Recognizing an exposed strand on a Microcystis aspartic protease

An exposed protein strand presents a mixed chemical problem. Its backbone offers hydrogen bonds, its nonpolar side chains offer surface to bury, and any charges nearby must be paired or left in water. The site considered here, on a retroviral-like aspartic protease from Microcystis, combined all three: a strand bearing tyrosine, proline and isoleucine ran out of an acidic loop.

The target sequence, possibly one domain of the protein, was: MYQFGNLQSEEYACPEVSIVIYNPLDDYKGDTQGEKVNAIVDTGAEMTVVPQSTINALRRRSINEFETYPIIMENADGSTVICDVYRLCVRLIESEESESNGQENLQINSIEKEIDIISLPNKEYALIGRDFLDLYKVVFNFTNKVWGFCDETNCQIS

The starting design, an 86-residue minibinder, was: SRRLRRLVRRMASLLIRSMSFHGIAESELLEVSVARASDGSRVLDGRFAPSALAHPRKKRVDDELMPPLREQFARRLAALEAADDD

Predicted complex (target, then binder):
Amino acid sequence: MYQFGNLQSEEYACPEVSIVIYNPLDDYKGDTQGEKVNAIVDTGAEMTVVPQSTINALRRRSINEFETYPIIMENADGSTVICDVYRLCVRLIESEESESNGQENLQINSIEKEIDIISLPNKEYALIGRDFLDLYKVVFNFTNKVWGFCDETNCQIS
Amino acid sequence: SRRLRRLVRRMASLLIRSMSFHGIAESELLEVSVARASDGSRVLDGRFAPSALAHPRKKRVDDELMPPLREQFARRLAALEAADDD
């Protein structure tokens, strides 16, 4: 279970999660070789976006070159810019609760996907778009400011 | 030459993703190969179906997306050739 937060807006909290991005071409060692960044969940976005600074930091530790290709993006004013798209793995950092209080906590399985990620300058956090979310049932509780993934047998979050 | 063929296949995959983002179907790209530019350098070349040549976005692919892809190919080819010399 994940929390809402104020990365985007102090007035209106939105669903947030920390993620790791890593180059799948480098090896099989997991998240110790990736770059961590905070993200919002953005159902209005078709594609996942990460800060260029995060890509730059990952590149400094990457063994292999990134798989990347250019696209043309249109700004709101109608002007165009060429952006780079990177084929990387995105993994959500698991939310675990300790059993220290005698409560059993259900650990959500690791959630990750290899996707094409748009890199943008002047961003400080990532946006997780529908390209990531479309494989999952996602539940948002705006009253309690929590969100999460559910399986086919339990789609309720309290 | 095996390394070059792998590089060409990777570049073809990148070109397909780039052009598909802009609505040109994968089937419109008939072949990706290495050609010689007028200065003798080797460049990435894509052969498209006649239907793609009339596609309204084809000119943008050629003018705006192919140059950075060719630049990436040139960089990777140079690295490949440098490794062979050592």
């Amino acid at each position: 279970m994940y929390q809402f937060g104020n990365l985007q807006s102090e007035e209106y909290a939105c669903p947030e999660v920390s993620i790791v991005i890593y180059n799948p071409l480098d090896d099989y060692k997991g998240d110790t070789q990736g770059e961590k960044v905070n993200a919002i969940v953005d159902t209005g976005a078709e594609m996942t976006v990460v800060p260029q600074s995060t890509i730059n930091a990952l590149r400094r530790r990457s063994i292999n070159e990134f798989e990347t290709y250019p696209i043309i993006m249109e700004n709101a004013d109608g002007s165009t810019v060429i952006c780079d798209v990177y084929r990387l793995c995105v993994r959500l950092i698991e939310s675990e609760e300790s059993e220290s209080n005698g409560q059993e906590n259900l650990q959500i399985n690791s959630i990750e996907k290899e996707i094409d990620i748009i890199s943008l300058p002047n961003k400080e956090y990532a946006l997780i778009g529908r390209d990531f979310l479309d494989l999952y049932k996602v539940v948002f509780n705006f009253t309690n400011k929590v969100w999460g993934f559910c399986d086919e047998t339990n789609c309720q979050i309290s | 030459s095996r390394r070059l063929r792998r590089l060409v296949r990777r570049m073809a995959s990148l070109l397909i993703r780039s052009m598909s983002f802009h609505g040109i179907a994968e089937s419109e790209l008939l072949e990706v190969s290495v050609a010689r530019a007028s200065d003798g350098s080797r460049v990435l070349d894509g052969r498209f179906a006649p239907s793609a040549l009339a596609h309204p976005r084809k000119k943008r692919v050629d003018d705006e997306l192919m140059p950075p892809l060719r630049e990436q190919f040139a960089r990777r080819l140079a690295a490949l050739e440098a490794a062979d010399d050592d």

All structures and outcomes here were computed by prediction rather than measured, and real binding may differ. The binder's first and third helices lay against the target stretch from Glu65 to Ile72. Each variant was made from the working design, the best one up to that point, and compared with it.

P68V + Q72T altered the binder's third helix, where Pro68 rested on target Pro70 and Gln72 hydrogen-bonded to the backbone of target Thr68. The variant was predicted to engage the target far less strongly than the working design, and it had no reliable placement. Threonine may have been too short to reach the backbone, and both new residues are β-branched, which helices tolerate poorly. Neither change could be blamed alone.

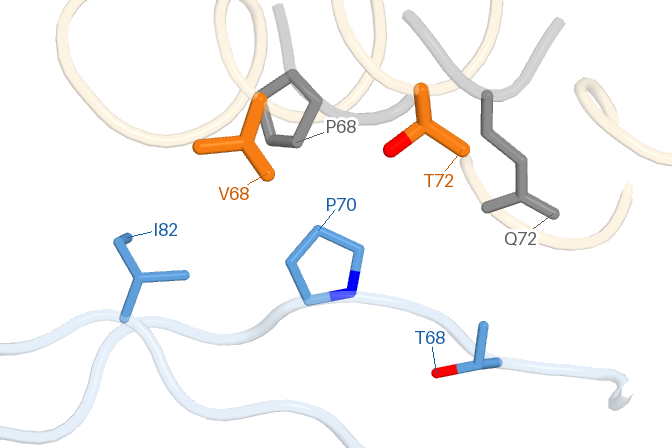
P68V + Q72T near target Thr68, Pro70 and Ile82, with old side chains in gray, new ones in orange and target residues in blue. In every panel, a dashed line is a polar contact in that particular model; only those that persist from model to model count as bonds in the text.

L14V shortened a leucine in the first helix that lay against target Glu67, Thr68 and Tyr69. In the model it was a setback for binding. Valine kept Glu67 and Tyr69 but missed Thr68. Binder Phe21 and His22 also lost nonpolar contacts, although Arg10 gained a salt bridge to target Glu67. The smaller side chain probably filled the space less well.

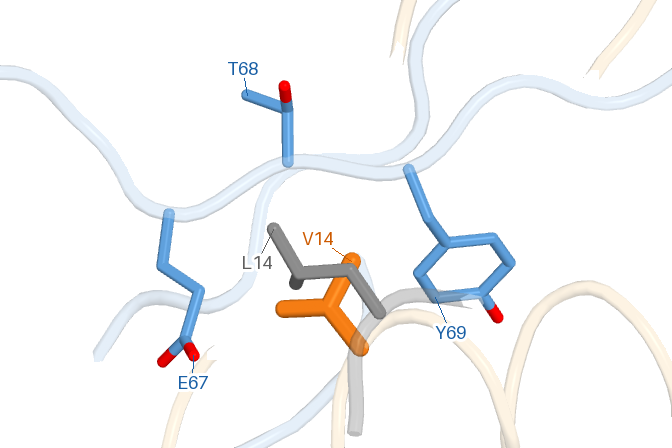
L14V beside target Glu67, Thr68 and Tyr69.

L69D replaced a binder leucine that touched target Pro70. Predicted binding was greatly reduced, and no dependable complex emerged. A carboxylate against a proline ring would give up water without gaining a polar partner, which likely explained the loss.

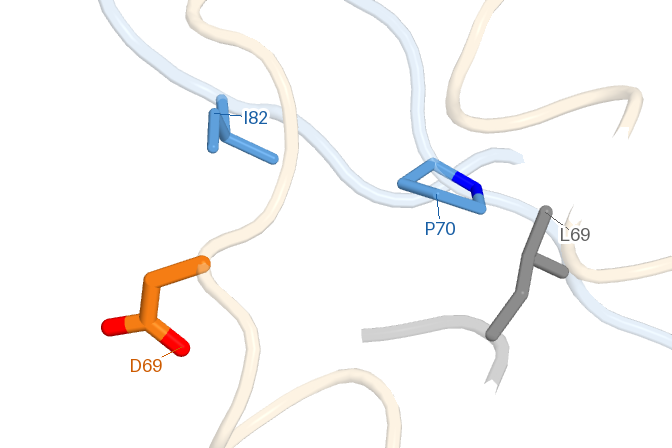
L69D, laid onto the earlier design's pose, with target Pro70 and Ile82.

L14F + R75F put aromatic rings in place of binder Leu14, beside target Glu67 through Tyr69, and binder Arg75, which formed a salt bridge with target Glu65. Expected affinity was far lower, and the binder's position became uncertain. Crowding at 14, loss of the ion pair at 75, or both could have been responsible.

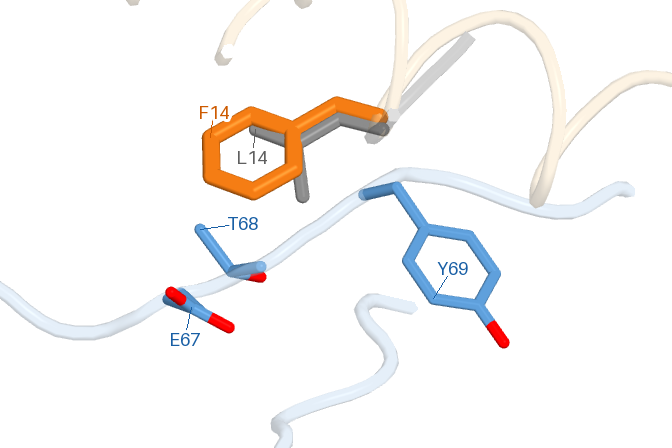
L14F beside target Glu67, Thr68 and Tyr69.

S20R changed a serine in the first helix that had no steady contact with the target. According to the prediction, it made the binder better at holding the target. Arg20 made no steady contact either, and binder Ser18 lost its contact with target Tyr69, so the contacts did not explain the gain. Arginine's greater helix propensity or its attraction to the acidic target may have contributed. S20R was carried into the working design.

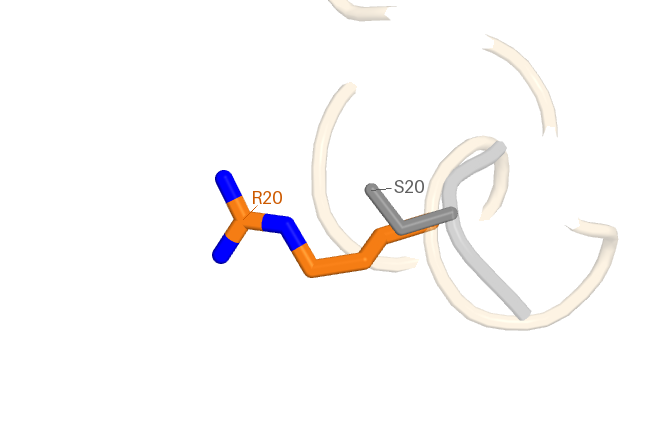
S20R, with no target residue close enough to be drawn.

R76F replaced another binder arginine paired with target Glu65. This variant was computed to engage the target much less strongly. The phenyl ring still lay against Glu65 but could not form a salt bridge, suggesting that mere contact was a poor substitute for charge pairing.

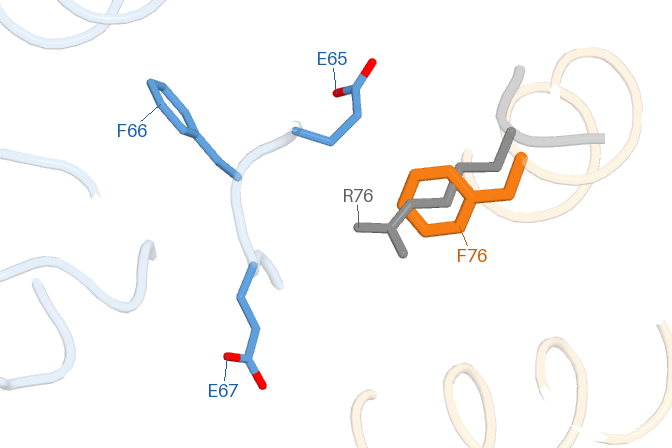
R76F beside target Glu65, Phe66 and Glu67.

F21M + L69E changed binder Phe21, which covered target Ile71, and binder Leu69, which touched target Pro70. Together they were a large predicted setback, leaving no trustworthy bound arrangement. An acid at 69 was the likelier cause, given the aspartate result, but the effect of methionine at 21 was not isolated.

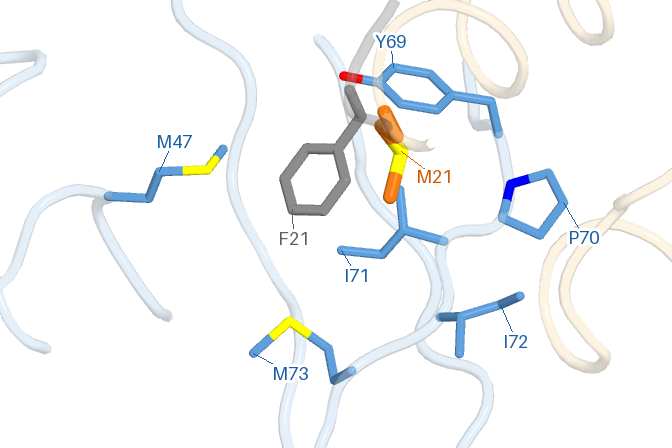
F21M, laid onto the earlier design's pose, with target Met47 and Tyr69 through Met73.

R60E + E64Q changed two binder residues that lay against target Ile72, with Arg60 also hydrogen-bonding to target Thr80. Modelled binding improved. Both new side chains still touched Ile72, and Gln64 reached target Ile82 as well, though the Thr80 bond was gone. Farther away, binder Arg10 gained a salt bridge to target Glu114, while binder Arg76 lost its bridge to Glu65. A neutral amide may have suited the isoleucines better than a carboxylate, but the credit could not be divided. Both changes joined S20R in the working design.

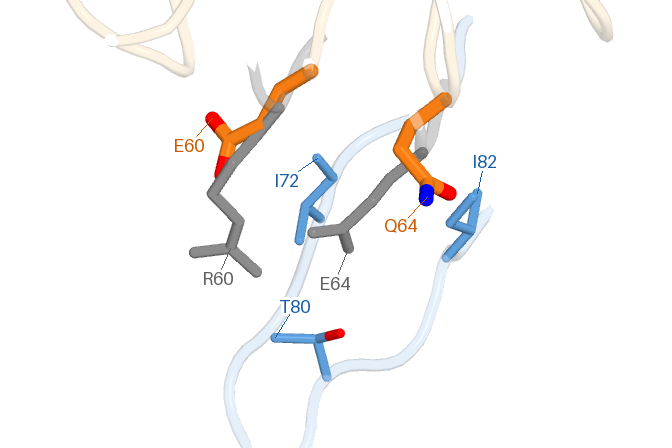
R60E + E64Q near target Ile72, Thr80 and Ile82.

L14Q made a polar residue of the binder leucine lying against target Glu67, Thr68 and Tyr69. Predicted affinity was far lower than the working design's, with no well-defined complex. Glutamine is ample in length, so the position seemed to need nonpolar character as well as reach.

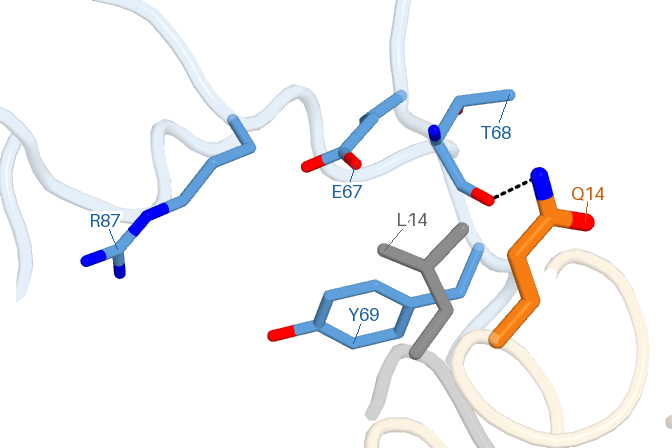
L14Q with target Glu67, Thr68, Tyr69 and Arg87.

L14I + H22R exchanged that leucine for its isomer and replaced binder His22, which touched target Ile71 and hydrogen-bonded to the backbone of target Ile72. By the prediction, the binder became far worse at holding the target and could not be placed reliably. Isoleucine shares valine's β-branch and may have fitted poorly, while arginine may have disrupted the backbone bond. Their effects were not separable.

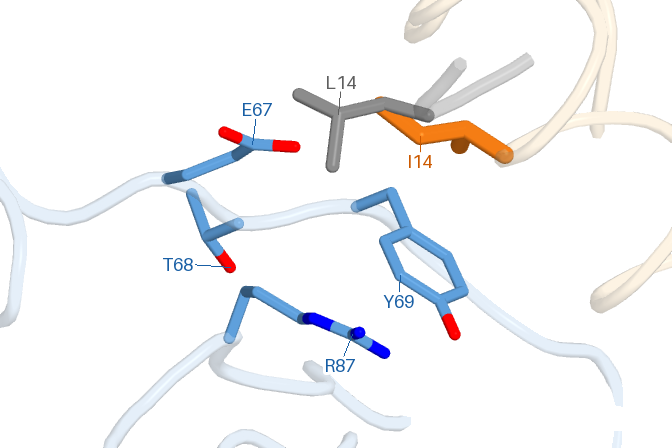
L14I with target Glu67, Thr68, Tyr69 and Arg87.

R75E reversed the charge of a binder residue paired with target Glu65. The variant was expected to engage the target far less strongly. Glu75 made no steady contact, and the more distant bridge from binder Arg10 to target Glu114 disappeared. An attraction to the acidic loop had presumably given way to repulsion.

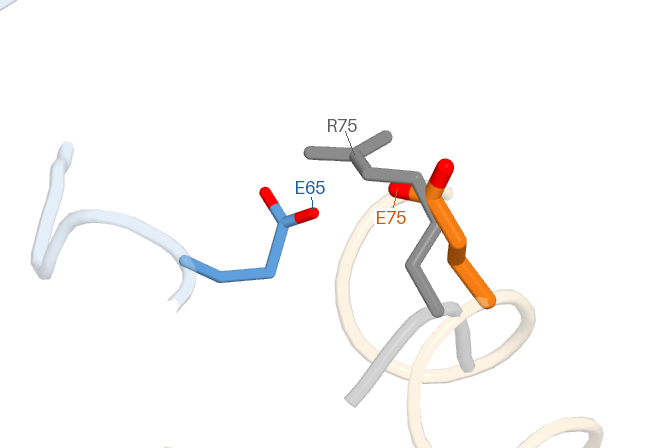
R75E near target Glu65.

R36E reversed a charge on the binder's first strand, where the arginine had no steady target contact. It was predicted to be an essentially neutral change and was not retained. Glu36 also stayed clear of the target, suggesting that a charge reversal mattered little at this position.

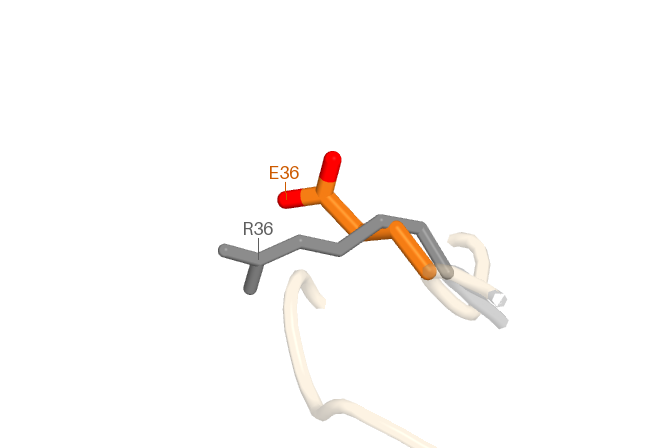
R36E, with no target residue near enough to be drawn.

S18Y enlarged a binder serine that touched target Tyr69 and hydrogen-bonded to the backbone of target Pro70. Computed binding fell sharply. The new ring touched target Tyr69, Pro70 and Ile71, but the hydrogen bond was lost, as were the contacts of binder Leu14 with Thr68 and binder Leu69 with Pro70. The extra bulk probably displaced neighbors that had fitted well.

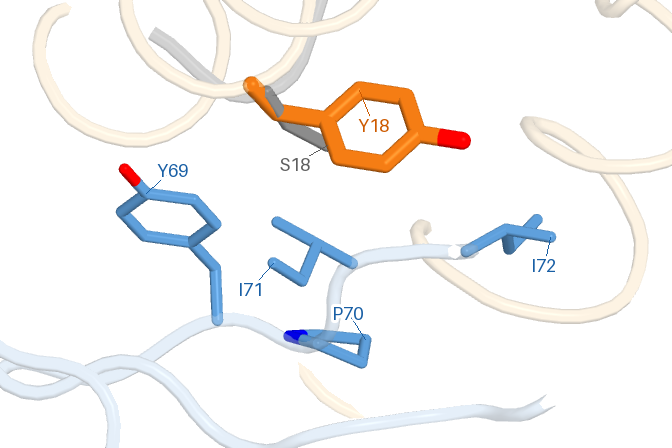
S18Y against target Tyr69, Pro70, Ile71 and Ile72.

R75L put a neutral side chain in place of the binder arginine bridging to target Glu65. Modelled affinity was much lower. Leu75 found no steady partner, and binder Arg10 lost its bridges to target Glu67 and Glu114. Since leucine brought no repelling charge, loss of the ion pair looked like the cause common to this variant and R75E.

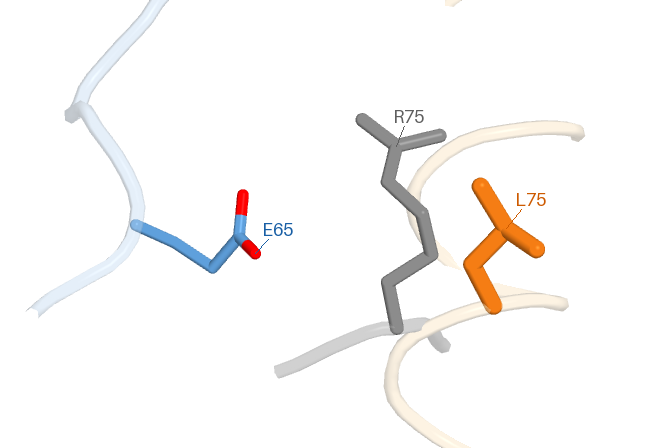
R75L near target Glu65.

R76K kept the positive charge of binder Arg76, which in the working design now lay against target Glu67 and formed a salt bridge with it. The prediction made the binder far worse at holding the target. Lysine only grazed target Glu65 and Phe66 and formed no bridge. Taken with R76F, this suggested a need for arginine's reach and its broad, hydrogen-bonding guanidinium group.

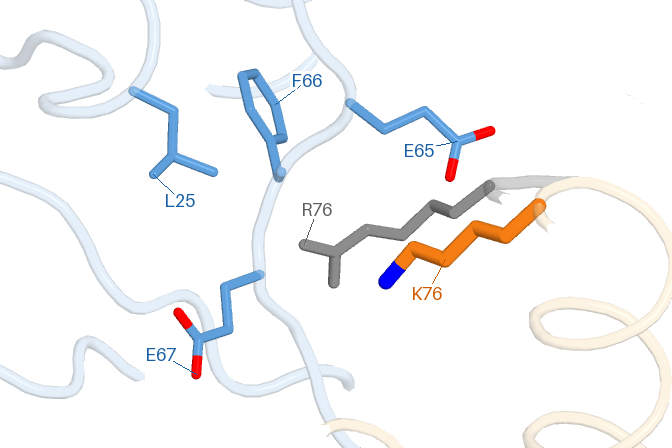
R76K with target Leu25, Glu65, Phe66 and Glu67.

R17H + Q72R changed binder Arg17, which lay against target Tyr69 and the like-charged Arg87 while pairing with Asp116, and binder Gln72, which hydrogen-bonded to the backbone and side chain of target Thr68. The variant was predicted to engage the target far less strongly and had no credible docked position. Histidine probably could not reach Asp116, and arginine lacks glutamine's ability to accept a hydrogen bond, so either could have mattered.

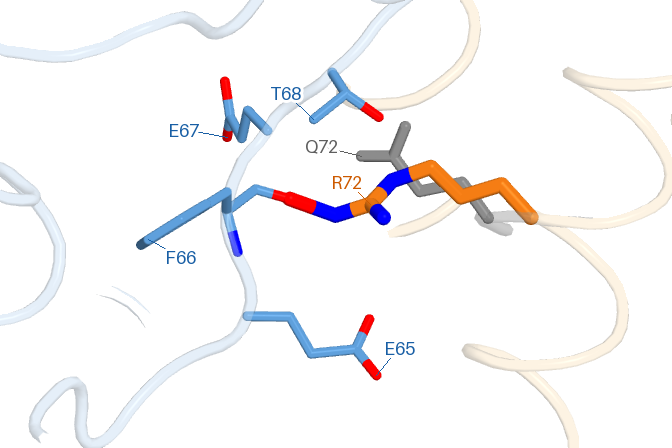
Q72R with target Glu65, Phe66, Glu67 and Thr68.

E60N + L65E replaced binder Glu60, beside target Ile72, and binder Leu65, which spanned target Pro70 and Ile72. The pair was a severe setback for modelled binding, and the arrangement of the complex became uncertain. A charge pressed onto that nonpolar surface was a plausible cause, although a contribution from Asn60 could not be excluded.

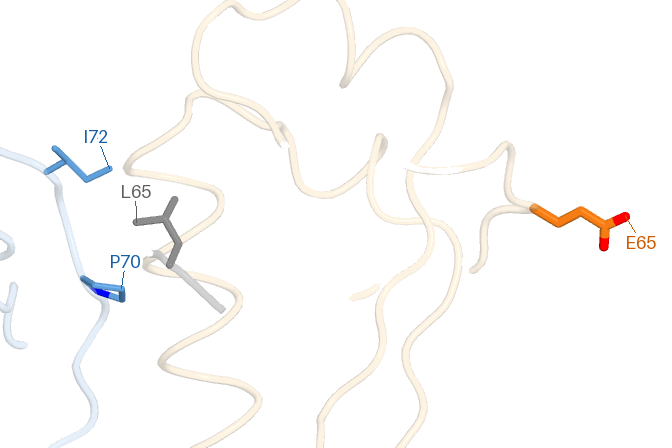
L65E, laid onto the earlier design's pose, with target Pro70 and Ile72.

H22L + L69M changed binder His22, which touched target Ile71 and bonded to the backbone of Ile72, and binder Leu69, which touched target Tyr69 and Pro70. Predicted binding was reduced. Leu22 lay against Ile72 without a hydrogen bond, and Met69 kept Tyr69 but left Pro70. Either loss might have counted. The complex did persist, as it had not with an acid at 69.

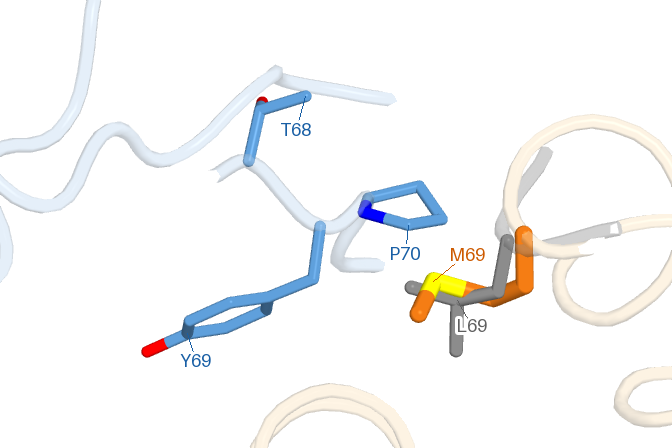
L69M with target Thr68, Tyr69 and Pro70.

The best design overall carried S20R + R60E + E64Q. It was predicted to bind far better than the starting design, with a confidently modelled interface.

Its sequence was: SRRLRRLVRRMASLLIRSMRFHGIAESELLEVSVARASDGSRVLDGRFAPSALAHPRKKEVDDQLMPPLREQFARRLAALEAADDD

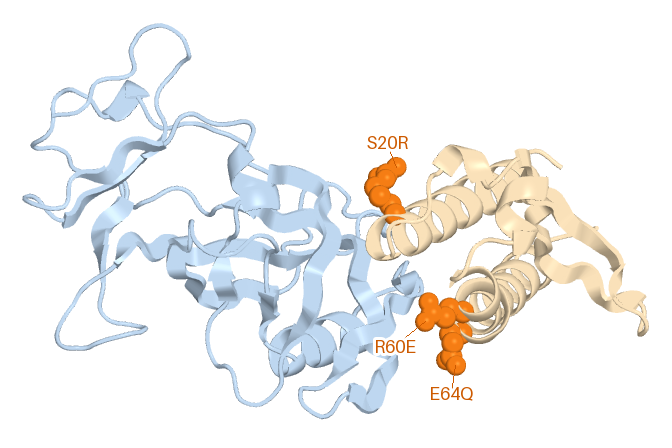
The whole final complex, with the target in pale blue, the binder in pale orange and the side chains that differ from the start as orange spheres.

The predictions favored a binder that covered the target's Tyr69 to Ile72 stretch with well-fitted nonpolar side chains. Leucine was preferred at binder position 14, and Leu65, Pro68 and Leu69 gathered around target Pro70, with Phe21 over target Ile71 and Met73. Binder Ser18, His22 and Gln72 supplied hydrogen bonds to the strand's backbone. Of these covering and hydrogen-bonding residues, only Leu14, Ser18 and Leu69 were changed singly, so the case for the others was less direct.

At the acidic loop, the predictions favored arginine at binder positions 75 and 76, facing target Glu65 and Glu67. Binder Arg10 and Arg17 added bridges to target Glu114 and Asp116. The modelled gains came at the margins, from Arg20 and from the Glu60 and Gln64 pair beside target Ile72. The predictions argued against acids next to target Pro70, bulk at binder position 18, shorter or polar side chains at 14, and giving up either loop-facing arginine, even for lysine at 76.